# Mutations in a minibinder against a NUDIX domain-containing protein

The target is a NUDIX domain-containing protein from Actinomycetota.

Target sequence: MSPLDRFVVVPAAYVFLLRDGVTGPEVLLQLRQGTGFMDGHWAAAAAGHVERGETAVDAARREAREEIGVDDLVLEFLTSMQRTRGGEPIDERIDFFFSARSWSGTPRIVEQAKAADLGWFPLSALPDPVVPHERRVLQGLIEGGLPPYTTNGFGDDDD

Starting binder sequence: GPEAEAARRIAKLAEYDDKDREFSVQYMYAVGKEQGNEALLRALRAWLEKNAASPKEKEVLRRLQ

The two are predicted to dock like this:
Amino acid sequence: MSPLDRFVVVPAAYVFLLRDGVTGPEVLLQLRQGTGFMDGHWAAAAAGHVERGETAVDAARREAREEIGVDDLVLEFLTSMQRTRGGEPIDERIDFFFSARSWSGTPRIVEQAKAADLGWFPLSALPDPVVPHERRVLQGLIEGGLPPYTTNGFGDDDD
Amino acid sequence: GPEAEAARRIAKLAEYDDKDREFSVQYMYAVGKEQGNEALLRALRAWLEKNAASPKEKEVLRRLQ
């Protein structure tokens, strides 16, 4: 079987940095710009594809360094999400979501062309709009009971 | 038909970020060549003539010319 004939998914890692705020837990989000995808939406402060030779944990750490300049994340696994938008291989995803409450360095926008803003928001008062599948995970954090496996686009009509 | 299917696939390139688009351009070229999908290759070439940005996207355009 040719590699082009086998169904594949693109793995990605997402990191939600969390802290305690005055009104409850807060999450660090970035406002996407100039990326071509969901520009104008708030998103996880760090996310990206898992590359050959690394785990999702490795990718989470690498993306945090590359996008917001922080290291030494103490990661907690939140959930996985199998996503589809139908058709193209890049549209078939398996996302690994992590949170971190401890790191070294001060979060900042490393690539100014790709993010317009970086800010802390209460989980109880997220900005609008947030990238939809990321909002579902954040909502699960708020409510508790986030299952270790979730899906998106398999008849749940979330976009 | 084949032209309509190619058009729908190519339209998705505008929905992707830089990394996803670069991957998709390379993938569509590879599968289009392997399958002899001339409609896809024509649509890909036309899109890249107007939109190619990254070095890898420009390389695919060169191979289609």

All structures and binding effects described here are inferred by computation rather than measured.

## p.Tyr16Trp

With p.Tyr16Trp in place, the binder is predicted to bind worse than the starting design. Tyr16, in a binder loop, rests against target Ile90 and Asp91 and hydrogen-bonds to the latter. Tryptophan is bulkier and lacks the hydroxyl, which may explain the loss, though this candidate cannot be placed reliably on the target. The starting sequence remains the working design.

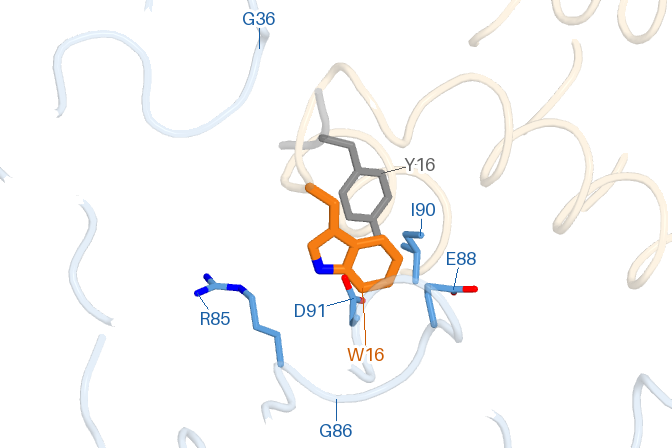
p.Tyr16Trp laid onto the earlier pose near target Ile90 and Asp91, with the old side chain gray, the new one orange and target residues blue. Dashes in these pictures mark polar contacts in a single prediction; some don't hold up in repeat predictions, and the text doesn't count them.

## p.Tyr27Arg, p.Val31Glu and p.Gln35Arg

On introducing p.Tyr27Arg, p.Val31Glu and p.Gln35Arg into the second helix, predicted binding goes up sharply. Arg27 keeps the tyrosine's packing against target Leu4 and Pro89 and adds a hydrogen bond to the Leu4 backbone. Where Gln35 had no lasting partner, Arg35 bonds to that backbone and forms a salt bridge with target Asp5. Binder position 31 only grazes Leu4 before and after. The new polar contacts probably help, but the gain belongs to the mutations as a set, and all are carried forward.

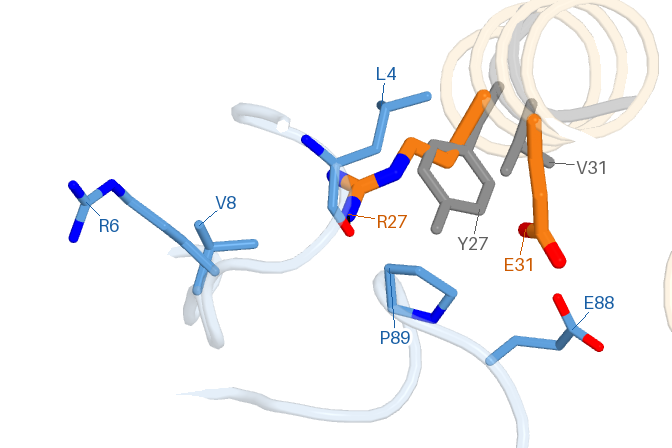
p.Tyr27Arg and p.Val31Glu beside target Leu4, Val8 and Pro89.

## p.Asp20Asn, p.Phe23His and p.Arg27Val

When p.Asp20Asn, p.Phe23His and p.Arg27Val are introduced, the modelled complex is far weaker. In the working design's second helix, Asp20 pairs with target Arg93, Phe23 lies against target Val10, Pro89 and Ile90, and Arg27 holds target Leu4. The candidate has no dependable pose. Losing a charge, making the ring more polar and shortening the arginine could each contribute. None is kept.

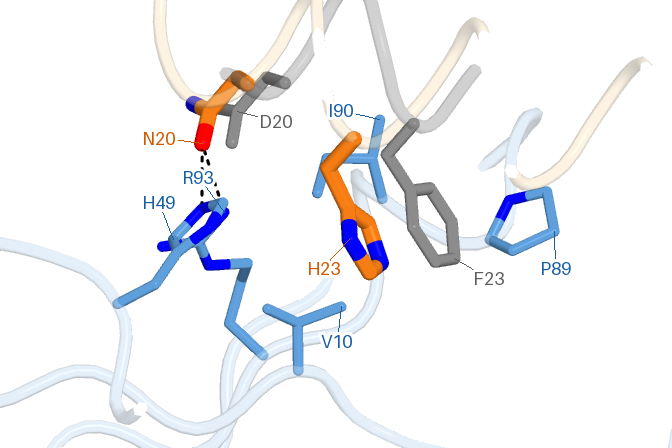
p.Asp20Asn and p.Phe23His among target Val10, His49, Pro89, Ile90 and Arg93.

## p.Asp17Lys, p.Asp20Asn and p.Phe23Tyr

Carrying p.Asp17Lys, p.Asp20Asn and p.Phe23Tyr, the binder is expected to bind much worse. These mutations reverse a loop charge beside target Thr35, neutralize the partner of target Arg93 and bring a hydroxyl to a hydrophobic patch. The new arrangement is unresolved and their effects cannot be separated. The working design stands.

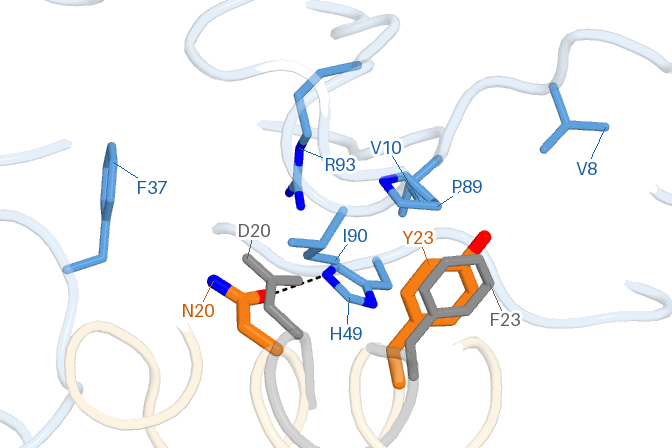
p.Phe23Tyr and p.Asp20Asn near target Val10, His49, Ile90 and Arg93.

## p.Met28Asn

With p.Met28Asn, computed binding goes down. Both side chains merely brush target Glu88 from the second helix, so the contacts do not explain the result. Asparagine's poorer fit to helices is one possibility. Met28 stays.

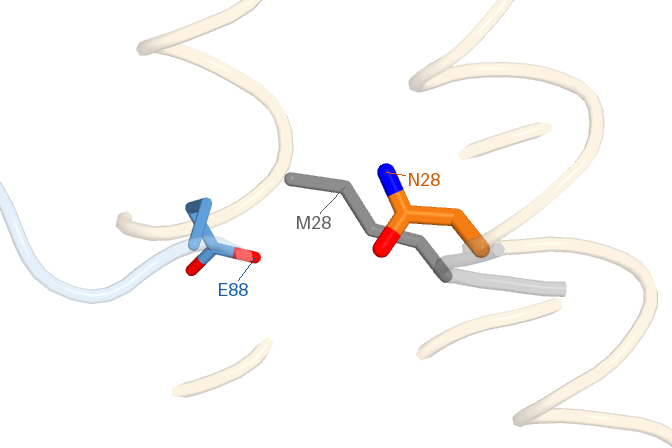
p.Met28Asn beside target Glu88.

## p.Lys12Thr

When p.Lys12Thr enters the first helix, the predicted complex is much tighter. Lys12 hydrogen-bonds to the backbone of target Gly86 and pairs with target Asp91, but also sits near the target's positive Arg85. Threonine keeps only the packing against target Glu88. Relief of repulsion may outweigh the lost bonds: a salt bridge has to be judged together with the charges around it. Thr12 joins the working design.

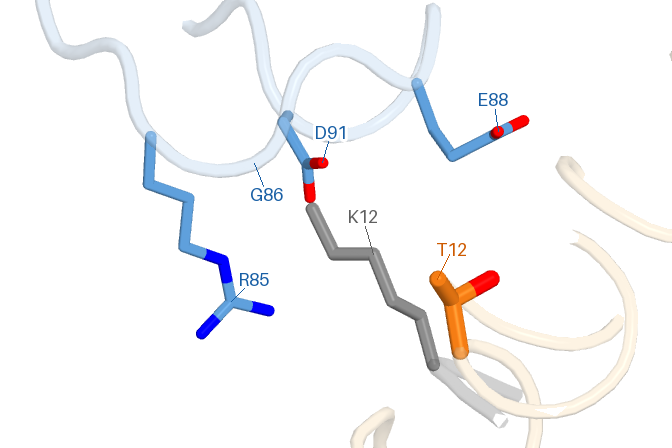
p.Lys12Thr among target Arg85, Gly86, Glu88 and Asp91.

## p.Ser24Ile

With p.Ser24Ile in place, the binder is predicted to bind far worse. Ser24, in the second helix, makes only glancing contact with target Glu88 and Ile90. The candidate finds no convincing placement, perhaps because a larger, branched side chain has no room here. Serine is retained.

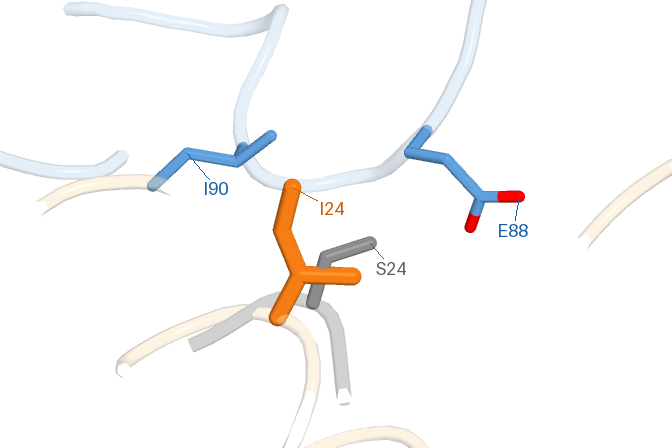
p.Ser24Ile next to target Glu88 and Ile90.

## p.Asp17Asn, p.Asp18Gly and p.Glu34Asp

After p.Asp17Asn, p.Asp18Gly and p.Glu34Asp, modelled binding falls steeply. Asn17 packs against target Thr35 and Phe37 but loses the aspartate's salt bridge to target Arg32. Gly18, at the start of the second helix, gives up the bridge to target Lys114. Asp34 preserves the contacts with target Ser2 and Leu4, while binder Arg27 stops packing against Leu4. The lost charge pairs are a plausible cause, although neither is tested alone. The candidate is set aside.

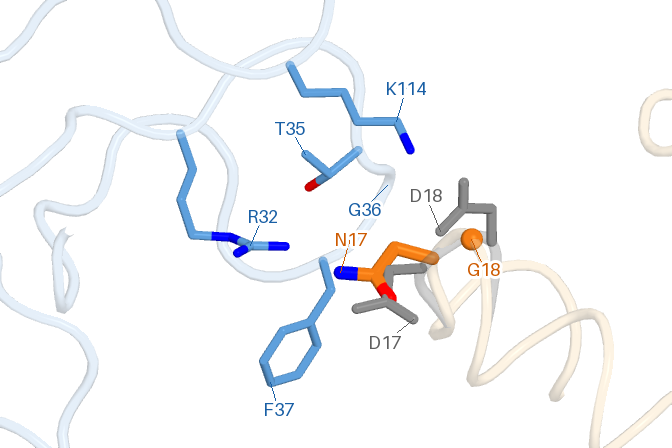
p.Asp17Asn and p.Asp18Gly near target Arg32, Thr35, Phe37 and Lys114.

## p.Tyr16Leu

When p.Tyr16Leu is introduced, the computed complex is weaker. Leucine still meets target Ile90, but loses the tyrosine's packing and hydrogen bond with target Asp91. Hydrophobic contact alone seems insufficient at this loop position, and Tyr16 stays.

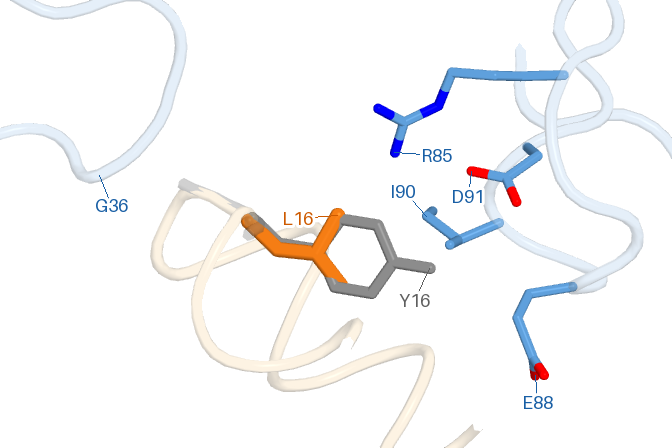
p.Tyr16Leu beside target Ile90 and Asp91.

## p.Phe23Trp

With p.Phe23Trp, the binder is expected to bind better. Tryptophan retains the phenylalanine's contacts with target Val10, Pro89 and Ile90 and also reaches His49. Elsewhere, binder Ser24 settles against Ile90, and binder Lys19 loses a salt bridge to target Glu51. The larger ring appears to cover this mostly nonpolar patch more fully, and it is carried forward.

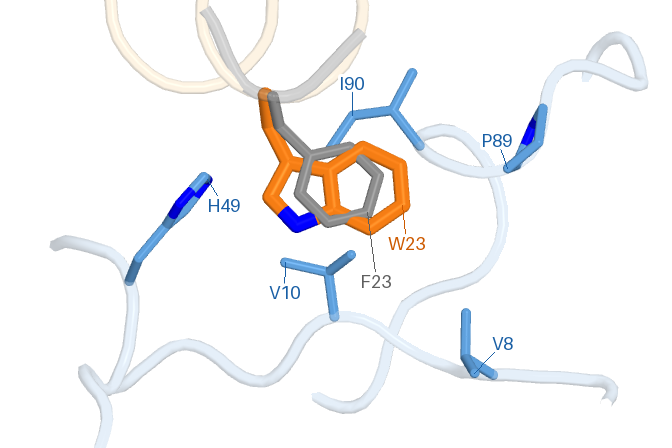
p.Phe23Trp among target Val10, His49, Pro89 and Ile90.

## p.Tyr16Ala, p.Trp23Val and p.Arg35Glu

On combining p.Tyr16Ala, p.Trp23Val and p.Arg35Glu, predicted binding drops greatly. The binder loses the aromatic rings that meet target Ile90, and the partner of target Asp5 becomes negative. Reduced packing and charge repulsion are both reasonable suspects, but there is no trustworthy pose to inspect. The working design is unchanged.

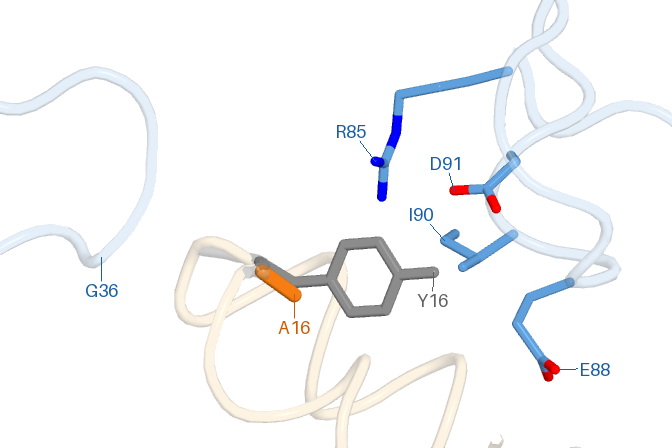
p.Tyr16Ala laid onto the earlier pose near target Ile90 and Asp91.

## p.Asp20Trp

When p.Asp20Trp is introduced, the modelled complex is far weaker. Binder Asp20 hydrogen-bonds to His49, packs against Ile90 and pairs with Arg93 on the target. Tryptophan's contacts are uncertain, but it cannot supply the charge and is probably too large. This single mutation suggests that Asp20 matters in its own right, and the aspartate stays.

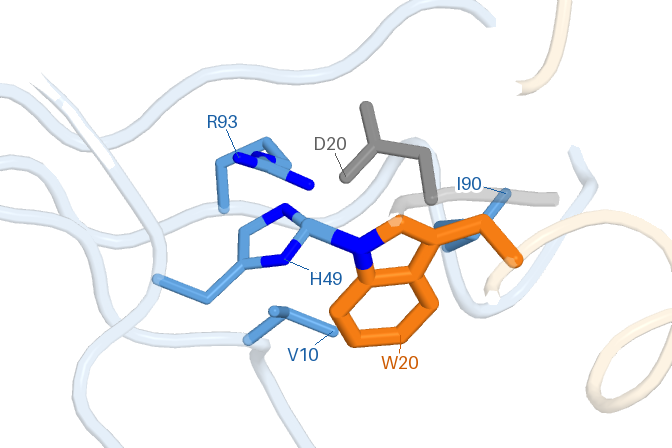
p.Asp20Trp near target His49, Ile90 and Arg93.

## p.Glu15Leu

With p.Glu15Leu in the first helix, the binder is predicted to bind much worse. Glu15 only skims target Gly36, Phe37 and Arg85, and leucine skims Gly36 and Phe37. Such faint contacts do not account for so large an effect, although longer-range attraction to Arg85 might contribute. Glu15 is retained.

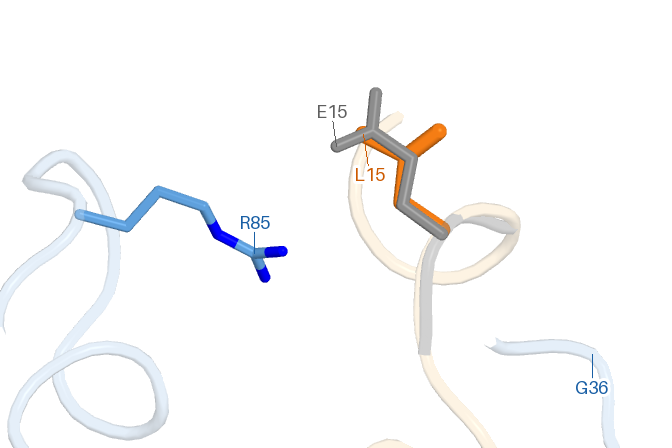
p.Glu15Leu beside target Gly36 and Arg85.

## p.Arg9Asn, p.Thr12Arg and p.Lys19Gln

After p.Arg9Asn, p.Thr12Arg and p.Lys19Gln, computed binding goes down. In the first helix, Asn9 loses the salt bridge to target Glu88, which Arg12 takes over. In the second, Gln19 keeps the packing against target His49, extends it to Gly48, and hydrogen-bonds to the His49 backbone and target Glu63. However, binder Tyr16 lets go of target Asp91, and binder Ser24 no longer packs against target Ile90. The local gains apparently fail to offset the losses, and the candidate is dropped.

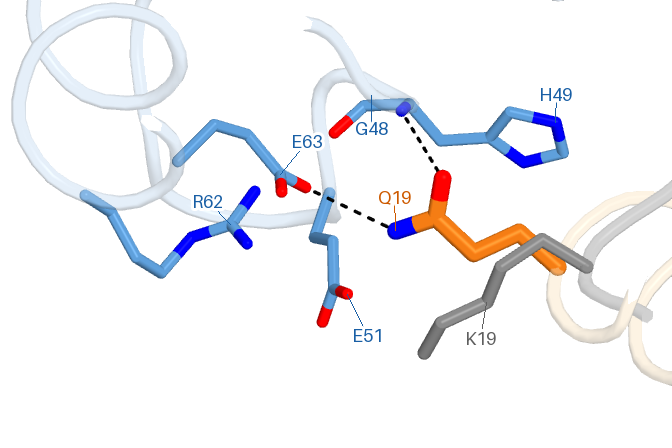
p.Lys19Gln among target Gly48, His49 and Glu63.

## p.Glu15Gln, p.Lys19Thr and p.Asp20Ile

When p.Glu15Gln, p.Lys19Thr and p.Asp20Ile are introduced, the predicted complex is much weaker. The binder loses acidic groups near target Arg85 and Arg93, along with the lysine lying against target His49. No clear binding geometry emerges. The result fits a need for Asp20 without isolating it, and nothing is carried forward.

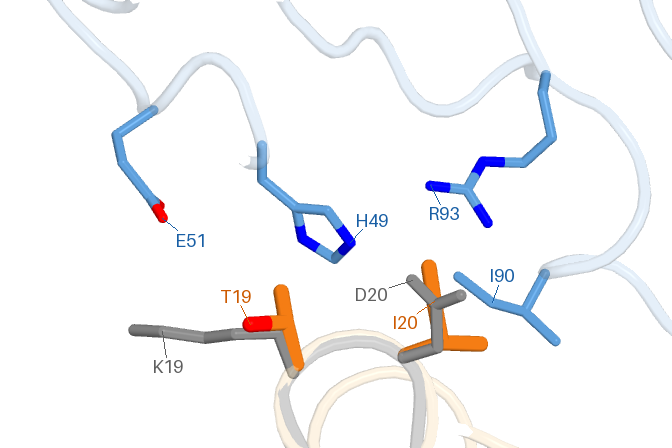
p.Asp20Ile and p.Lys19Thr laid onto the earlier pose near target His49, Glu51 and Arg93.

## p.Glu15Gln, p.Asp20Phe and p.Ala30Tyr

Bearing p.Glu15Gln, p.Asp20Phe and p.Ala30Tyr, the binder is expected to bind far worse. Phenylalanine cannot reproduce the aspartate's polar bonds to target His49 and Arg93. Tyrosine may crowd target Leu4, against which Ala30 of the second helix rests, and binder position 15 again loses its charge. These remain guesses because the candidate's placement is uncertain. The working design stands.

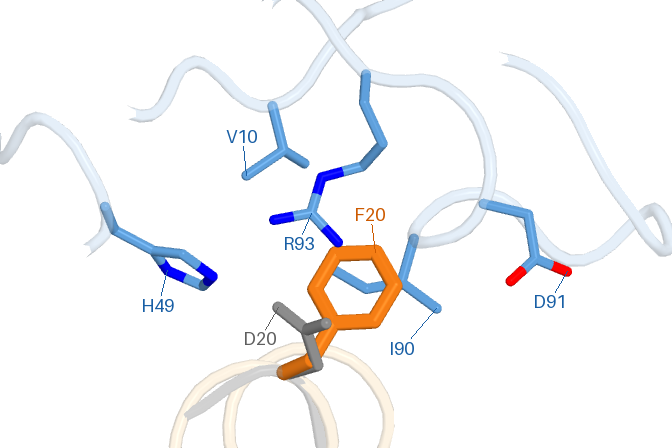
p.Asp20Phe laid onto the earlier pose near target His49, Ile90 and Arg93.

## p.Glu15Val, p.Asp20Glu and p.Glu31Lys

With p.Glu15Val, p.Asp20Glu and p.Glu31Lys, modelled binding falls sharply. Glu20 keeps the charge, but its extra length may spoil the fit to target His49 and Arg93. The other mutations remove acids lying near target Arg85 and Leu4, and could equally be responsible. No reliable structure settles the question, and none is kept.

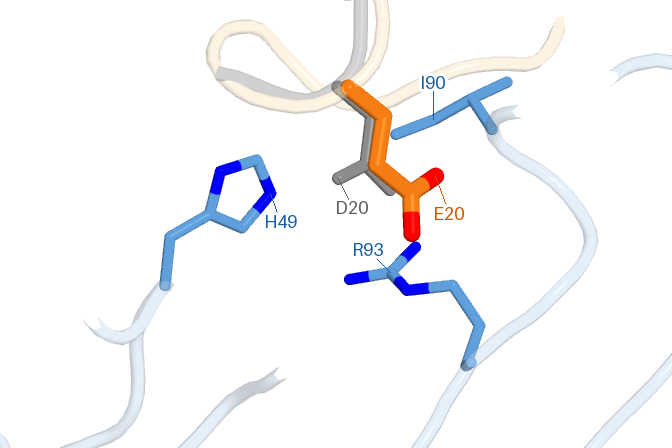
p.Asp20Glu laid onto the earlier pose beside target His49, Ile90 and Arg93.

## p.Arg27Tyr

When p.Arg27Tyr restores the starting residue, the computed complex is weaker. Tyrosine packs against target Leu4 and Pro89 but lacks the arginine's bond to the Leu4 backbone. Binder Ala30 also loses its packing there, while binder Arg8 gains a salt bridge to target Glu88. This reversal supports a contribution from Arg27 itself, plausibly through the backbone bond, and arginine stays.

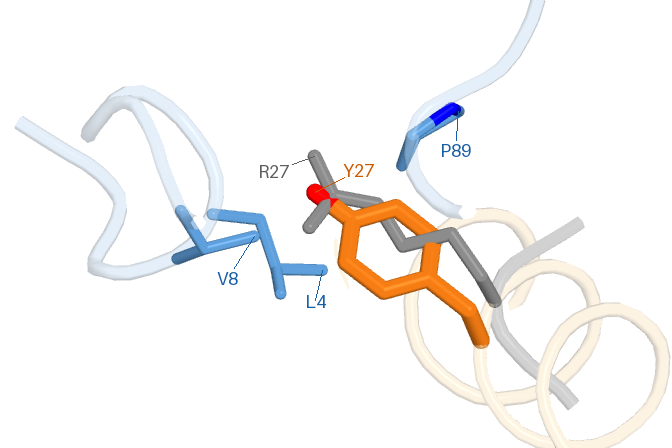
p.Arg27Tyr beside target Leu4, Val8 and Pro89.

## p.Trp23Tyr

With p.Trp23Tyr in place, the binder is predicted to bind worse. Like phenylalanine, tyrosine covers target Val10, Pro89 and Ile90 without reaching His49. Binder Lys19 regains its bridge to target Glu51, but binder Ser24 and Arg27 lose their hold on target Ile90 and Leu4, respectively. The broader ring again seems the better fit, so Trp23 is retained.

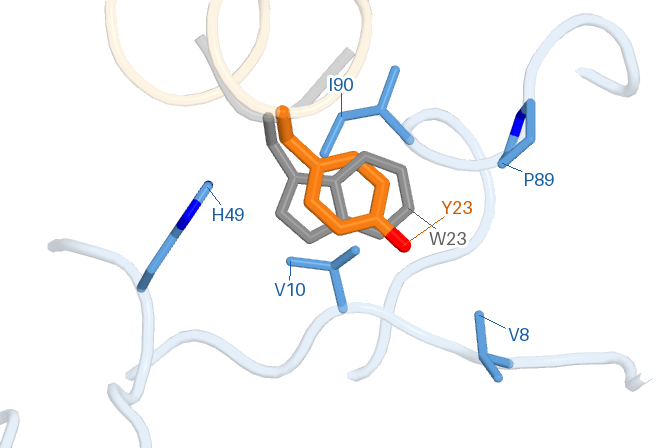
p.Trp23Tyr among target Val10, His49, Pro89 and Ile90.

## The resulting design

The best design overall carries p.Lys12Thr, p.Phe23Trp, p.Tyr27Arg, p.Val31Glu and p.Gln35Arg. It is predicted to bind far better than the start, with a confidently modelled interface.

Final binder sequence: GPEAEAARRIATLAEYDDKDREWSVQRMYAEGKERGNEALLRALRAWLEKNAASPKEKEVLRRLQ

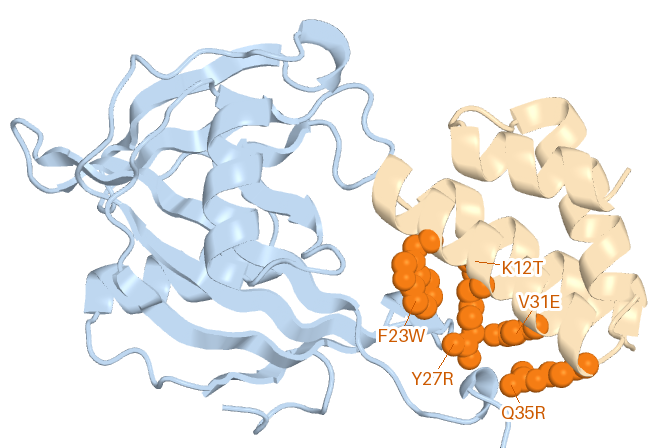
The whole final complex, with the target pale blue, the binder pale orange and side chains that differ from the start as orange spheres.

## What this target wants from a binder

The predictions favor aromatic packing around target Ile90, supported by well-placed polar groups. Binder position 23 does best with tryptophan, which spans target Val10, His49, Pro89 and Ile90. Position 16 favors tyrosine, which both packs and bonds to target Asp91, and position 20 favors a short acid facing target His49 and Arg93.

Around this center, the predictions favor arginine at binder position 27 for the target's Leu4 backbone, and small, neutral threonine over lysine at position 12. Support for the binder's Arg9, Asp17, Asp18 and Arg35, which pair with target Glu88, Arg32, Lys114 and Asp5 respectively, is less direct because they change only in combinations.

The predictions disfavor replacing the binder's Asp20, shrinking its aromatic residues, or placing isoleucine at position 24, leucine at 15 or asparagine at 28. Those last positions make little contact with the target, so a light contact is no assurance that a residue is free to change.